The surface that the binder covers on UPF0270 protein PSPTO_1630, from Pseudomonas syringae pv. tomato, is a largely hydrophobic patch where the N-terminal loop, helical segments and strands meet, with polar and charged side chains along its rim. The binder is a 93-residue minibinder that lays its first helix across this patch and adds contacts from its second. All structures and effects described here are computed, and none rests on a measurement.

Target sequence: MLIPYDQLEPDTLTRLIEDFVTREGTDNGDETPLQTRVLRVRHALTKGQAVIFFDLESQQCQLMLKHDVPKEFFD

Starting design: SRKARLQRRIKIARRRFRHAYFRRRRIQLNVAILRALIRYLRKKLAKDPGNRYIRRIIRAAKQAIPKSKVAAKEWRKVERRRERIWRRLLALQ

Structure prediction before any mutation:
């Protein structure tokens, strides 16, 4: 099940984006500031290039890049 | 050297603490997202009251919340213990 990003409270959405970028970023000298990485993911969500997904089987929610989501969940 | 061993122990302890911190934090975040999902799906269900799939998802999300709260409390205990270890090692620096 896809969850529209605008259904999350702003603070919850920000926390989810921050969690995603800190997992994808490194502690070893990534020059890109955290806020810049957060803005990029926020823009990807507004463009539909990233999605928030609830998996019924695992009962977990996660932010994912659209191409990483199995196609059956878009229909 | 003794100083080098202490620095390695500090690095390991920091990593273990951060792992627990982020694990607990992610579980608590999942609870907030599940609540938002339930609110969203209740609105959808009001417009499609016979939708058994939506009802199944709402039930699953509601079941996941108390399990996640318990897990977050357990990870908070681990996090606090690992933080104490890490800070104790820092004090030896």
């Amino acid at each position: 099940m896809l969850i529209p990003y605008d259904q999350l409270e702003p603070d919850t959405l920000t926390r989810l984006i921050e969690d995603f970028v800190t997992r994808e970023g490194t502690d070893n000298g990534d020059e890109t500031p955290l806020q810049t990485r957060v803005l990029r993911v926020r823009h990807a969500l507004t463009k539909g290039q990233a999605v928030i997904f609830f998996d019924l089987e695992s009962q977990q929610c996660q932010l994912m890049l659209k191409h990483d989501v199995p196609k059956e969940f878009f229909d | 050297s003794r100083k080098a061993r202490l620095q390695r122990r500090i690095k390991i302890a920091r990593r273990r603490f951060r792992h627990a911190y982020f694990r607990r934090r992610r579980i608590q975040l999942n609870v907030a997202i599940l609540r938002a999902l339930i609110r969203y799906l209740r609105k959808k269900l009001a417009k499609d009251p016979g939708n058994r799939y939506i009802r199944r998802i709402i039930r699953a999300a509601k079941q996941a919340i108390p399990k996640s709260k318990v897990a977050a409390k357990e990870w908070r205990k681990v996090e606090r213990r690992r933080e104490r270890i890490w800070r104790r090692l820092l004090a030896l620096q």

Each candidate is built from and compared with the incumbent, the best design so far, which is initially the starting design.

The first candidate has tryptophan in place of Arg25, valine in place of Leu37, and tyrosine in place of both Arg39 and Leu41. On helix 1, Leu37 rests against target Ile3 and Phe54 and Leu41 against target Met1, while the arginines only graze the rim. The candidate ranks far worse. Trp25 meets target Arg15, but Val37 and Tyr41 make scant contact, Tyr39 makes no lasting contact, and the binder shifts. Lost leucine packing is a plausible cause, though no swap is isolated.

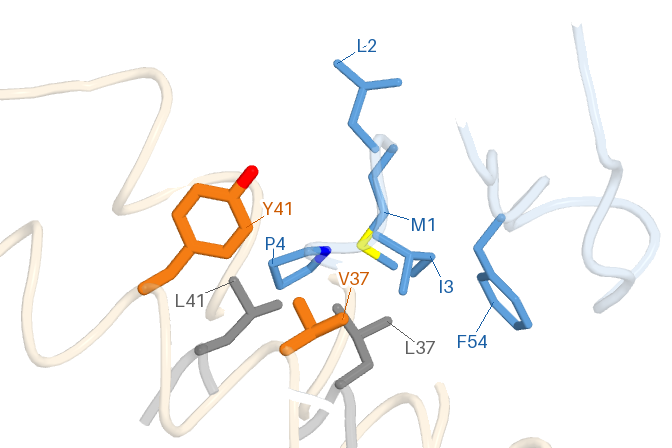
Valine in place of Leu37 and tyrosine in place of Leu41 near target Met1, Ile3 and Phe54, with old side chains gray, new ones orange and target residues blue. Dashes in these pictures mark polar contacts in a single prediction; the text goes by what most predictions agree on, which may be fewer bonds.

On helix 2, lysine goes in place of Ile57, which contacts target Met1 and Phe54. The ranking is essentially unchanged, and the incumbent stays. Lys57 only brushes target Met1, Phe73 and Asp75. The binder repositions, and new contacts, including binder Asn30 against target Phe54, may offset the loss.

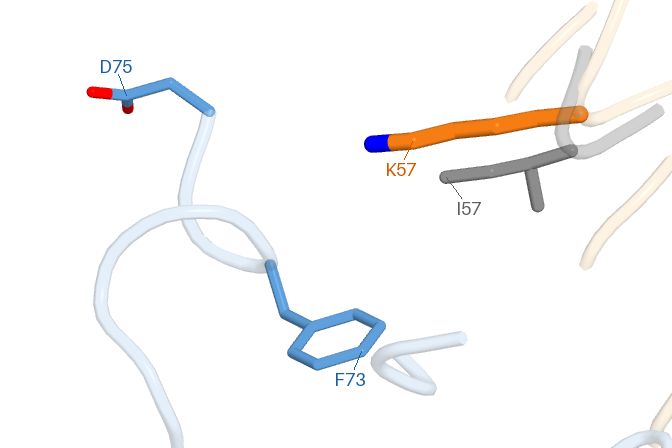
Lysine in place of Ile57 near target Phe73 and Asp75, with the old binder laid onto the new pose.

Tyrosine in place of Asn30 alters a helix 1 residue that hydrogen-bonds to the backbone of target Cys61. The predicted effect is neutral, and the swap is not kept. Tyr30 bonds to the backbone of target Gln59 and lies against Gln60 and Cys61, apparently trading one hold on the strand for another.

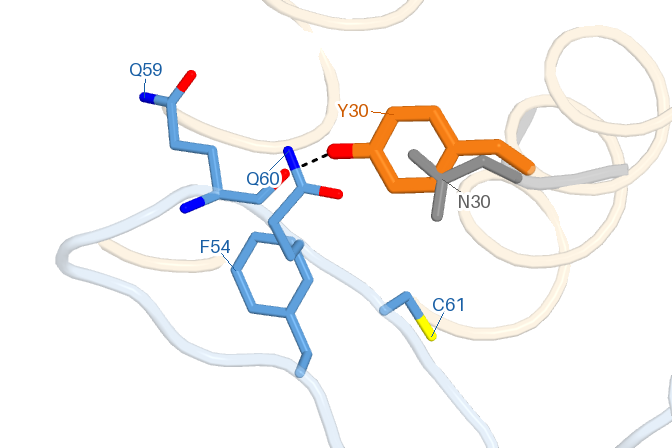
Tyrosine in place of Asn30, with target Phe54, Gln59, Gln60 and Cys61.

Leucine in place of Asn30 puts a nonpolar side chain at the same hydrogen-bonding site. It ranks level with the incumbent, which remains. Leu30 rests on target Cys61, so hydrophobic contact may compensate for the missing bond.

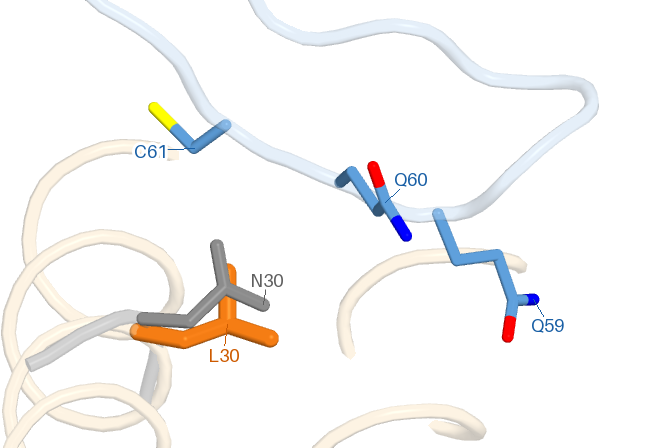
Leucine in place of Asn30 beside target Gln59, Gln60 and Cys61.

The next candidate has histidine in place of Tyr40, whose ring reaches from helix 1 to target Pro4 and Gln7. It ranks worse. His40 keeps both partners, but its smaller, more polar ring probably covers them less well. Binder Asn30 also loses its bond to the target backbone.

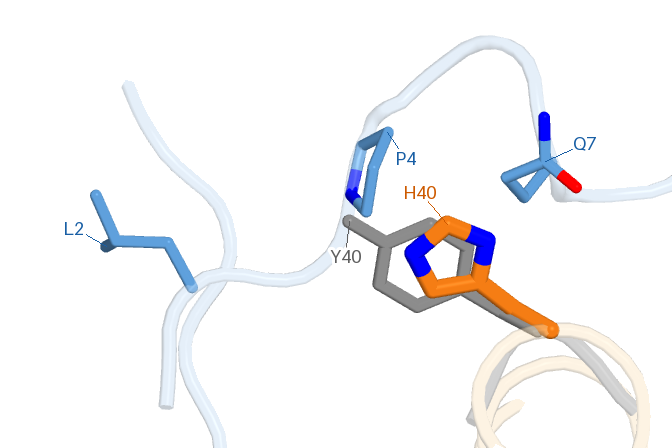
Histidine in place of Tyr40 near target Leu2, Pro4 and Gln7.

Four helix 1 swaps come together: phenylalanine in place of Tyr21, aspartate in place of Arg26, leucine in place of Ala32 and tryptophan in place of Tyr40. Tyr21 has no stable target partner, Ala32 grazes target Thr12, and Tyr40 covers target Pro4 and Gln7. Arg26 forms a salt bridge with target Asp19 and bonds to the Cys61 backbone, but sits near the like charge of target Arg23. The predicted effect is slightly negative. Asp26 pairs with target Arg23 but lies close to Asp19, and Trp40 additionally reaches target Met1, while Phe21 and Leu32 add little contact. Packing lost at binder Ile33, Leu34 and Leu41 may outweigh the gains.

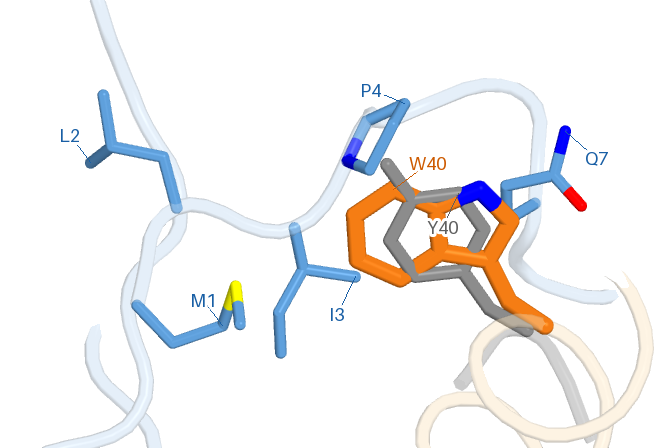
Tryptophan in place of Tyr40, with target Met1 through Pro4 and Gln7.

Another candidate carries only aspartate in place of Arg26, the partner of target Asp19, and tryptophan in place of Tyr40, over target Pro4 and Gln7. This pair ranks worse. Trp40 spreads along the target's N-terminus, but Asp26 sits near target Asp19 with no compensating salt bridge. That repulsion may contribute, as may the loss of binder Asn30's bond to the target backbone.

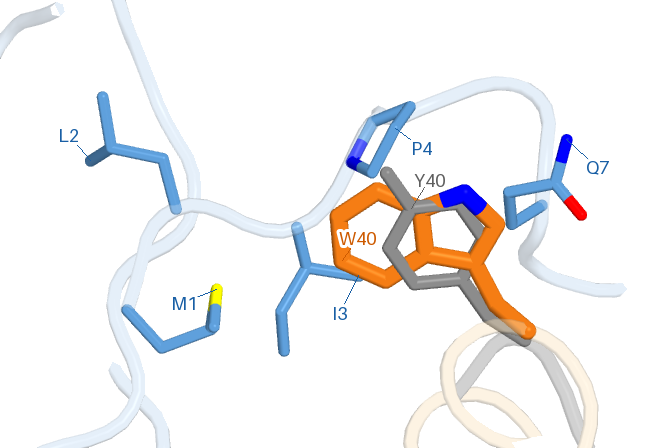
Tryptophan in place of Tyr40 beside target Met1, Leu2, Ile3, Pro4 and Gln7.

Leucine in place of Tyr40 exchanges the ring over target Pro4 and Gln7 for a branched aliphatic group. The predicted effect is negative. Leu40 touches both residues, yet binder Ala36 parts from target Leu8 and binder Leu41 from target Met1. Taken with histidine, this suggests that the site prefers a large aromatic side chain.

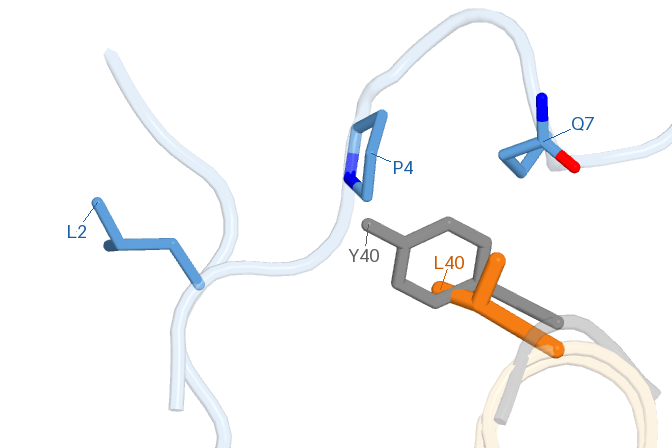
Leucine in place of Tyr40 near target Leu2, Pro4 and Gln7.

Methionine goes in place of Leu41, a neighbour of target Met1. The ranking hardly moves, and leucine is retained. Met41 keeps the same partner, as expected of a flexible hydrophobic side chain of similar size.

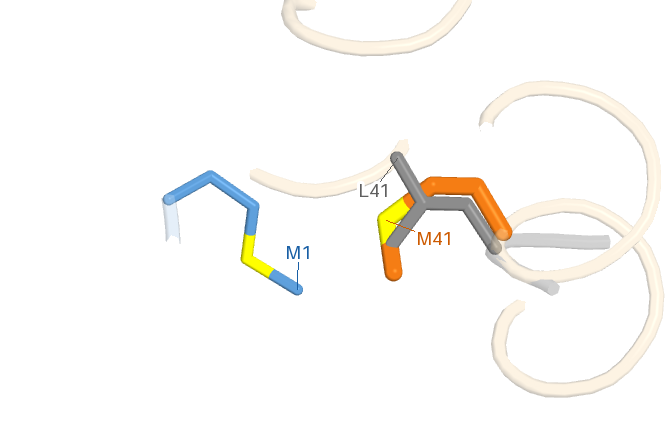
Methionine in place of Leu41 beside target Met1.

The next combination is aspartate in place of Arg25, tryptophan in place of Ile33, tyrosine in place of Leu37 and serine in place of Arg56. Arg25 skims target Arg15 and Glu18, and Ile33 sits among target Leu8, Leu16 and Cys61. Leu37 meets target Ile3 and Phe54, and Arg56 leans on target Leu56. The predicted effect is strongly negative. The binder cannot be placed reliably, so its new contacts are unknown. Two bulky rings may overfill the centre of the interface, although the other swaps could share responsibility.

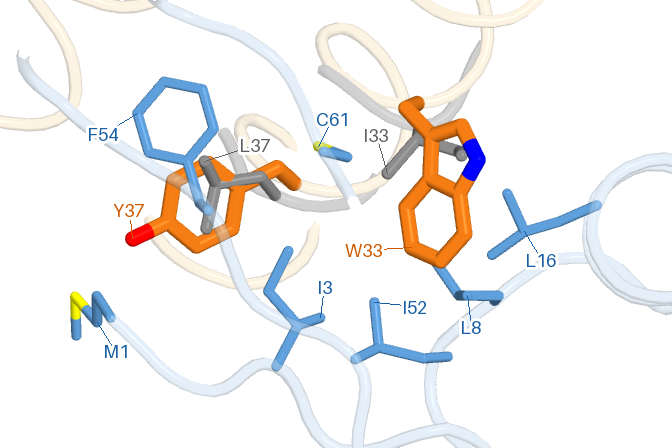
Tryptophan in place of Ile33 and tyrosine in place of Leu37, with target residues including Ile3, Leu8, Leu16 and Phe54.

A further candidate has lysine in place of binder Arg23, glutamine in place of Ile27, tryptophan in place of Tyr40 and valine in place of Ile57. The first two old residues lack steady target contacts, while Tyr40 covers target Pro4 and Gln7 and Ile57 meets target Met1 and Phe54. It ranks better and becomes the incumbent, carrying all four swaps forward. Lys23 stays unengaged, Gln27 hydrogen-bonds to target Gln60, Trp40 adds target Met1, and Val57 adds target Leu56. Binder Asn30 also gains a bond to the backbone of target Gln59. Broader packing and better strand contacts may both help, but no single swap can be credited.

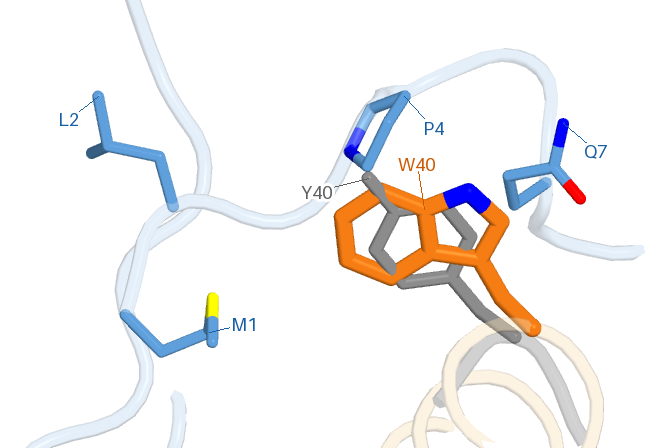
Tryptophan in place of Tyr40 among target Met1, Leu2, Pro4 and Gln7.

Serine in place of Leu34 is paired with arginine in place of Lys43, both on helix 1. Leu34 lies against target Phe54 and Cys61, whereas Lys43 has no regular partner in the incumbent. The predicted effect is slightly positive, and both swaps are kept. Arg43 hydrogen-bonds to target Gln7 and binder Gln63 to target Gln59, while Ser34 scarcely reaches the leucine's partners. The new bonds may narrowly outweigh the lost packing.

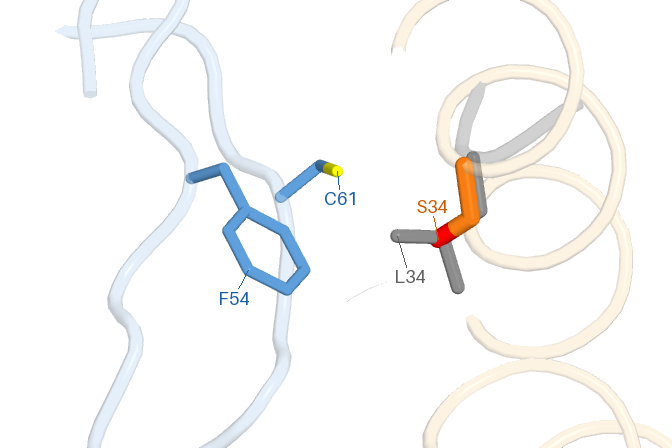
Serine in place of Leu34 near target Phe54 and Cys61.

Aspartate in place of Arg26 now comes alone, where the arginine pairs with target Asp19 and lies near target Arg23. The candidate ranks better and takes over as incumbent. Asp26 forms a salt bridge with target Arg23, binder Phe22 settles against target Asp19 and Arg23, and binder Arg18 bonds to the backbone of target Thr22. Unlike in the earlier Asp26 candidates, the carboxylate avoids a close approach to target Asp19, which may explain why it helps in this background.

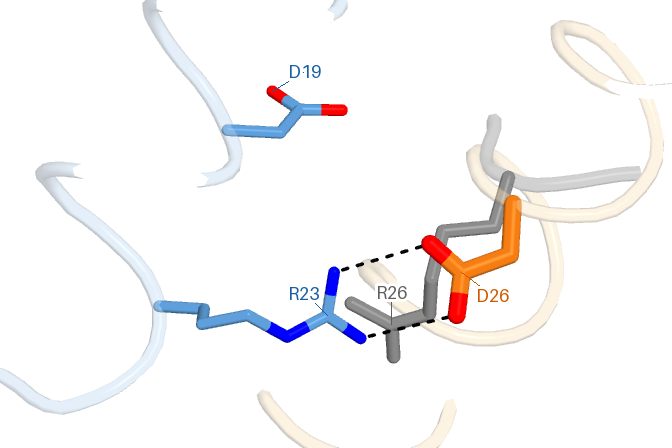
Aspartate in place of Arg26, with target Asp19 and Arg23.

Methionine in place of Asn30 accompanies leucine in place of Trp40. Asn30 bonds to the backbone of target Gln59 and Cys61, and Trp40 covers target Met1, Pro4 and Gln7. The result ranks worse. Met30 lies against target Phe54, Gln60 and Cys61 without those bonds, Leu40 misses target Met1, and binder Gln27 loses its bond to target Gln60. Either swap could be costly, although leucine at position 40 is already unfavorable alone in the starting design.

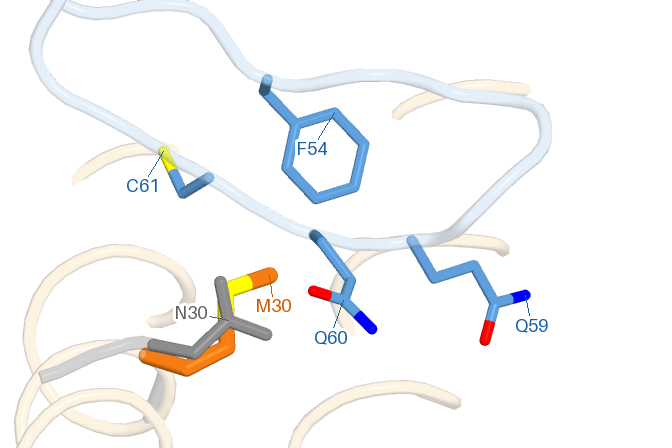
Methionine in place of Asn30 near target Phe54, Gln59, Gln60 and Cys61.

Leucine in place of Ala60 enlarges a helix 2 residue that touches target Phe54. No appreciable change in rank follows, so alanine stays. Leu60 also reaches target Leu56, and its backbone bonds to target Gln59, but binder Trp40 and Leu41 both lose target Met1. The gains and losses seem to cancel.

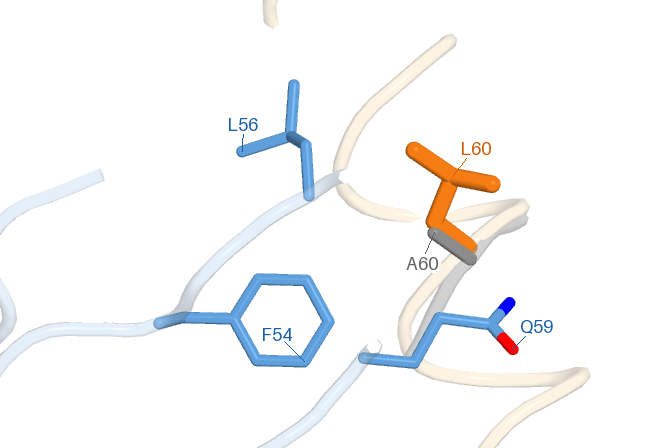
Leucine in place of Ala60 beside target Phe54, Leu56 and Gln59.

The best design overall carries Lys23, Asp26, Gln27, Ser34, Trp40, Arg43 and Val57. It ranks far better than the start, and its interface is predicted with confidence.

Final design: SRKARLQRRIKIARRRFRHAYFKRRDQQLNVAISRALIRWLRRKLAKDPGNRYIRRVIRAAKQAIPKSKVAAKEWRKVERRRERIWRRLLALQ

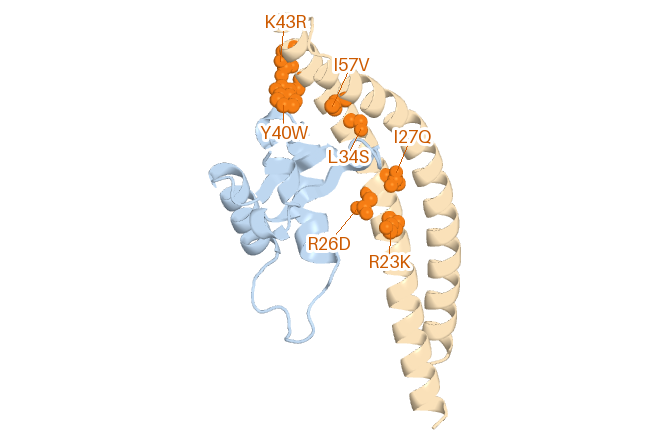
The final complex, with the target pale blue, the binder pale orange and side chains that differ from the start as orange spheres.

Against this target, the predictions favor a binder with a hydrophobic stripe of Leu29, Ile33, Ala36 and Leu37 over target Ile3, Leu8, Leu16 and Phe54. The target's N-terminus suits a large aromatic residue at binder position 40, beside leucine or methionine at 41. Helix 2 appears more tolerant, with valine at 57 and alanine at 60 sufficient to meet target Phe54.

At the rim, the favored design offers hydrogen-bonding amides at 27 and 30 to the target's Gln59 to Cys61 strand, and arginine at 43 to target Gln7, although position 30 also accepts tyrosine or leucine in the starting design. Aspartate at 26 is favored where it can pair with target Arg23 while staying clear of Asp19. The predictions argue against histidine or leucine at 40 and, on the less direct evidence of combined swaps, against bulky rings at 33, 37 or 41 and a shorter side chain at 37.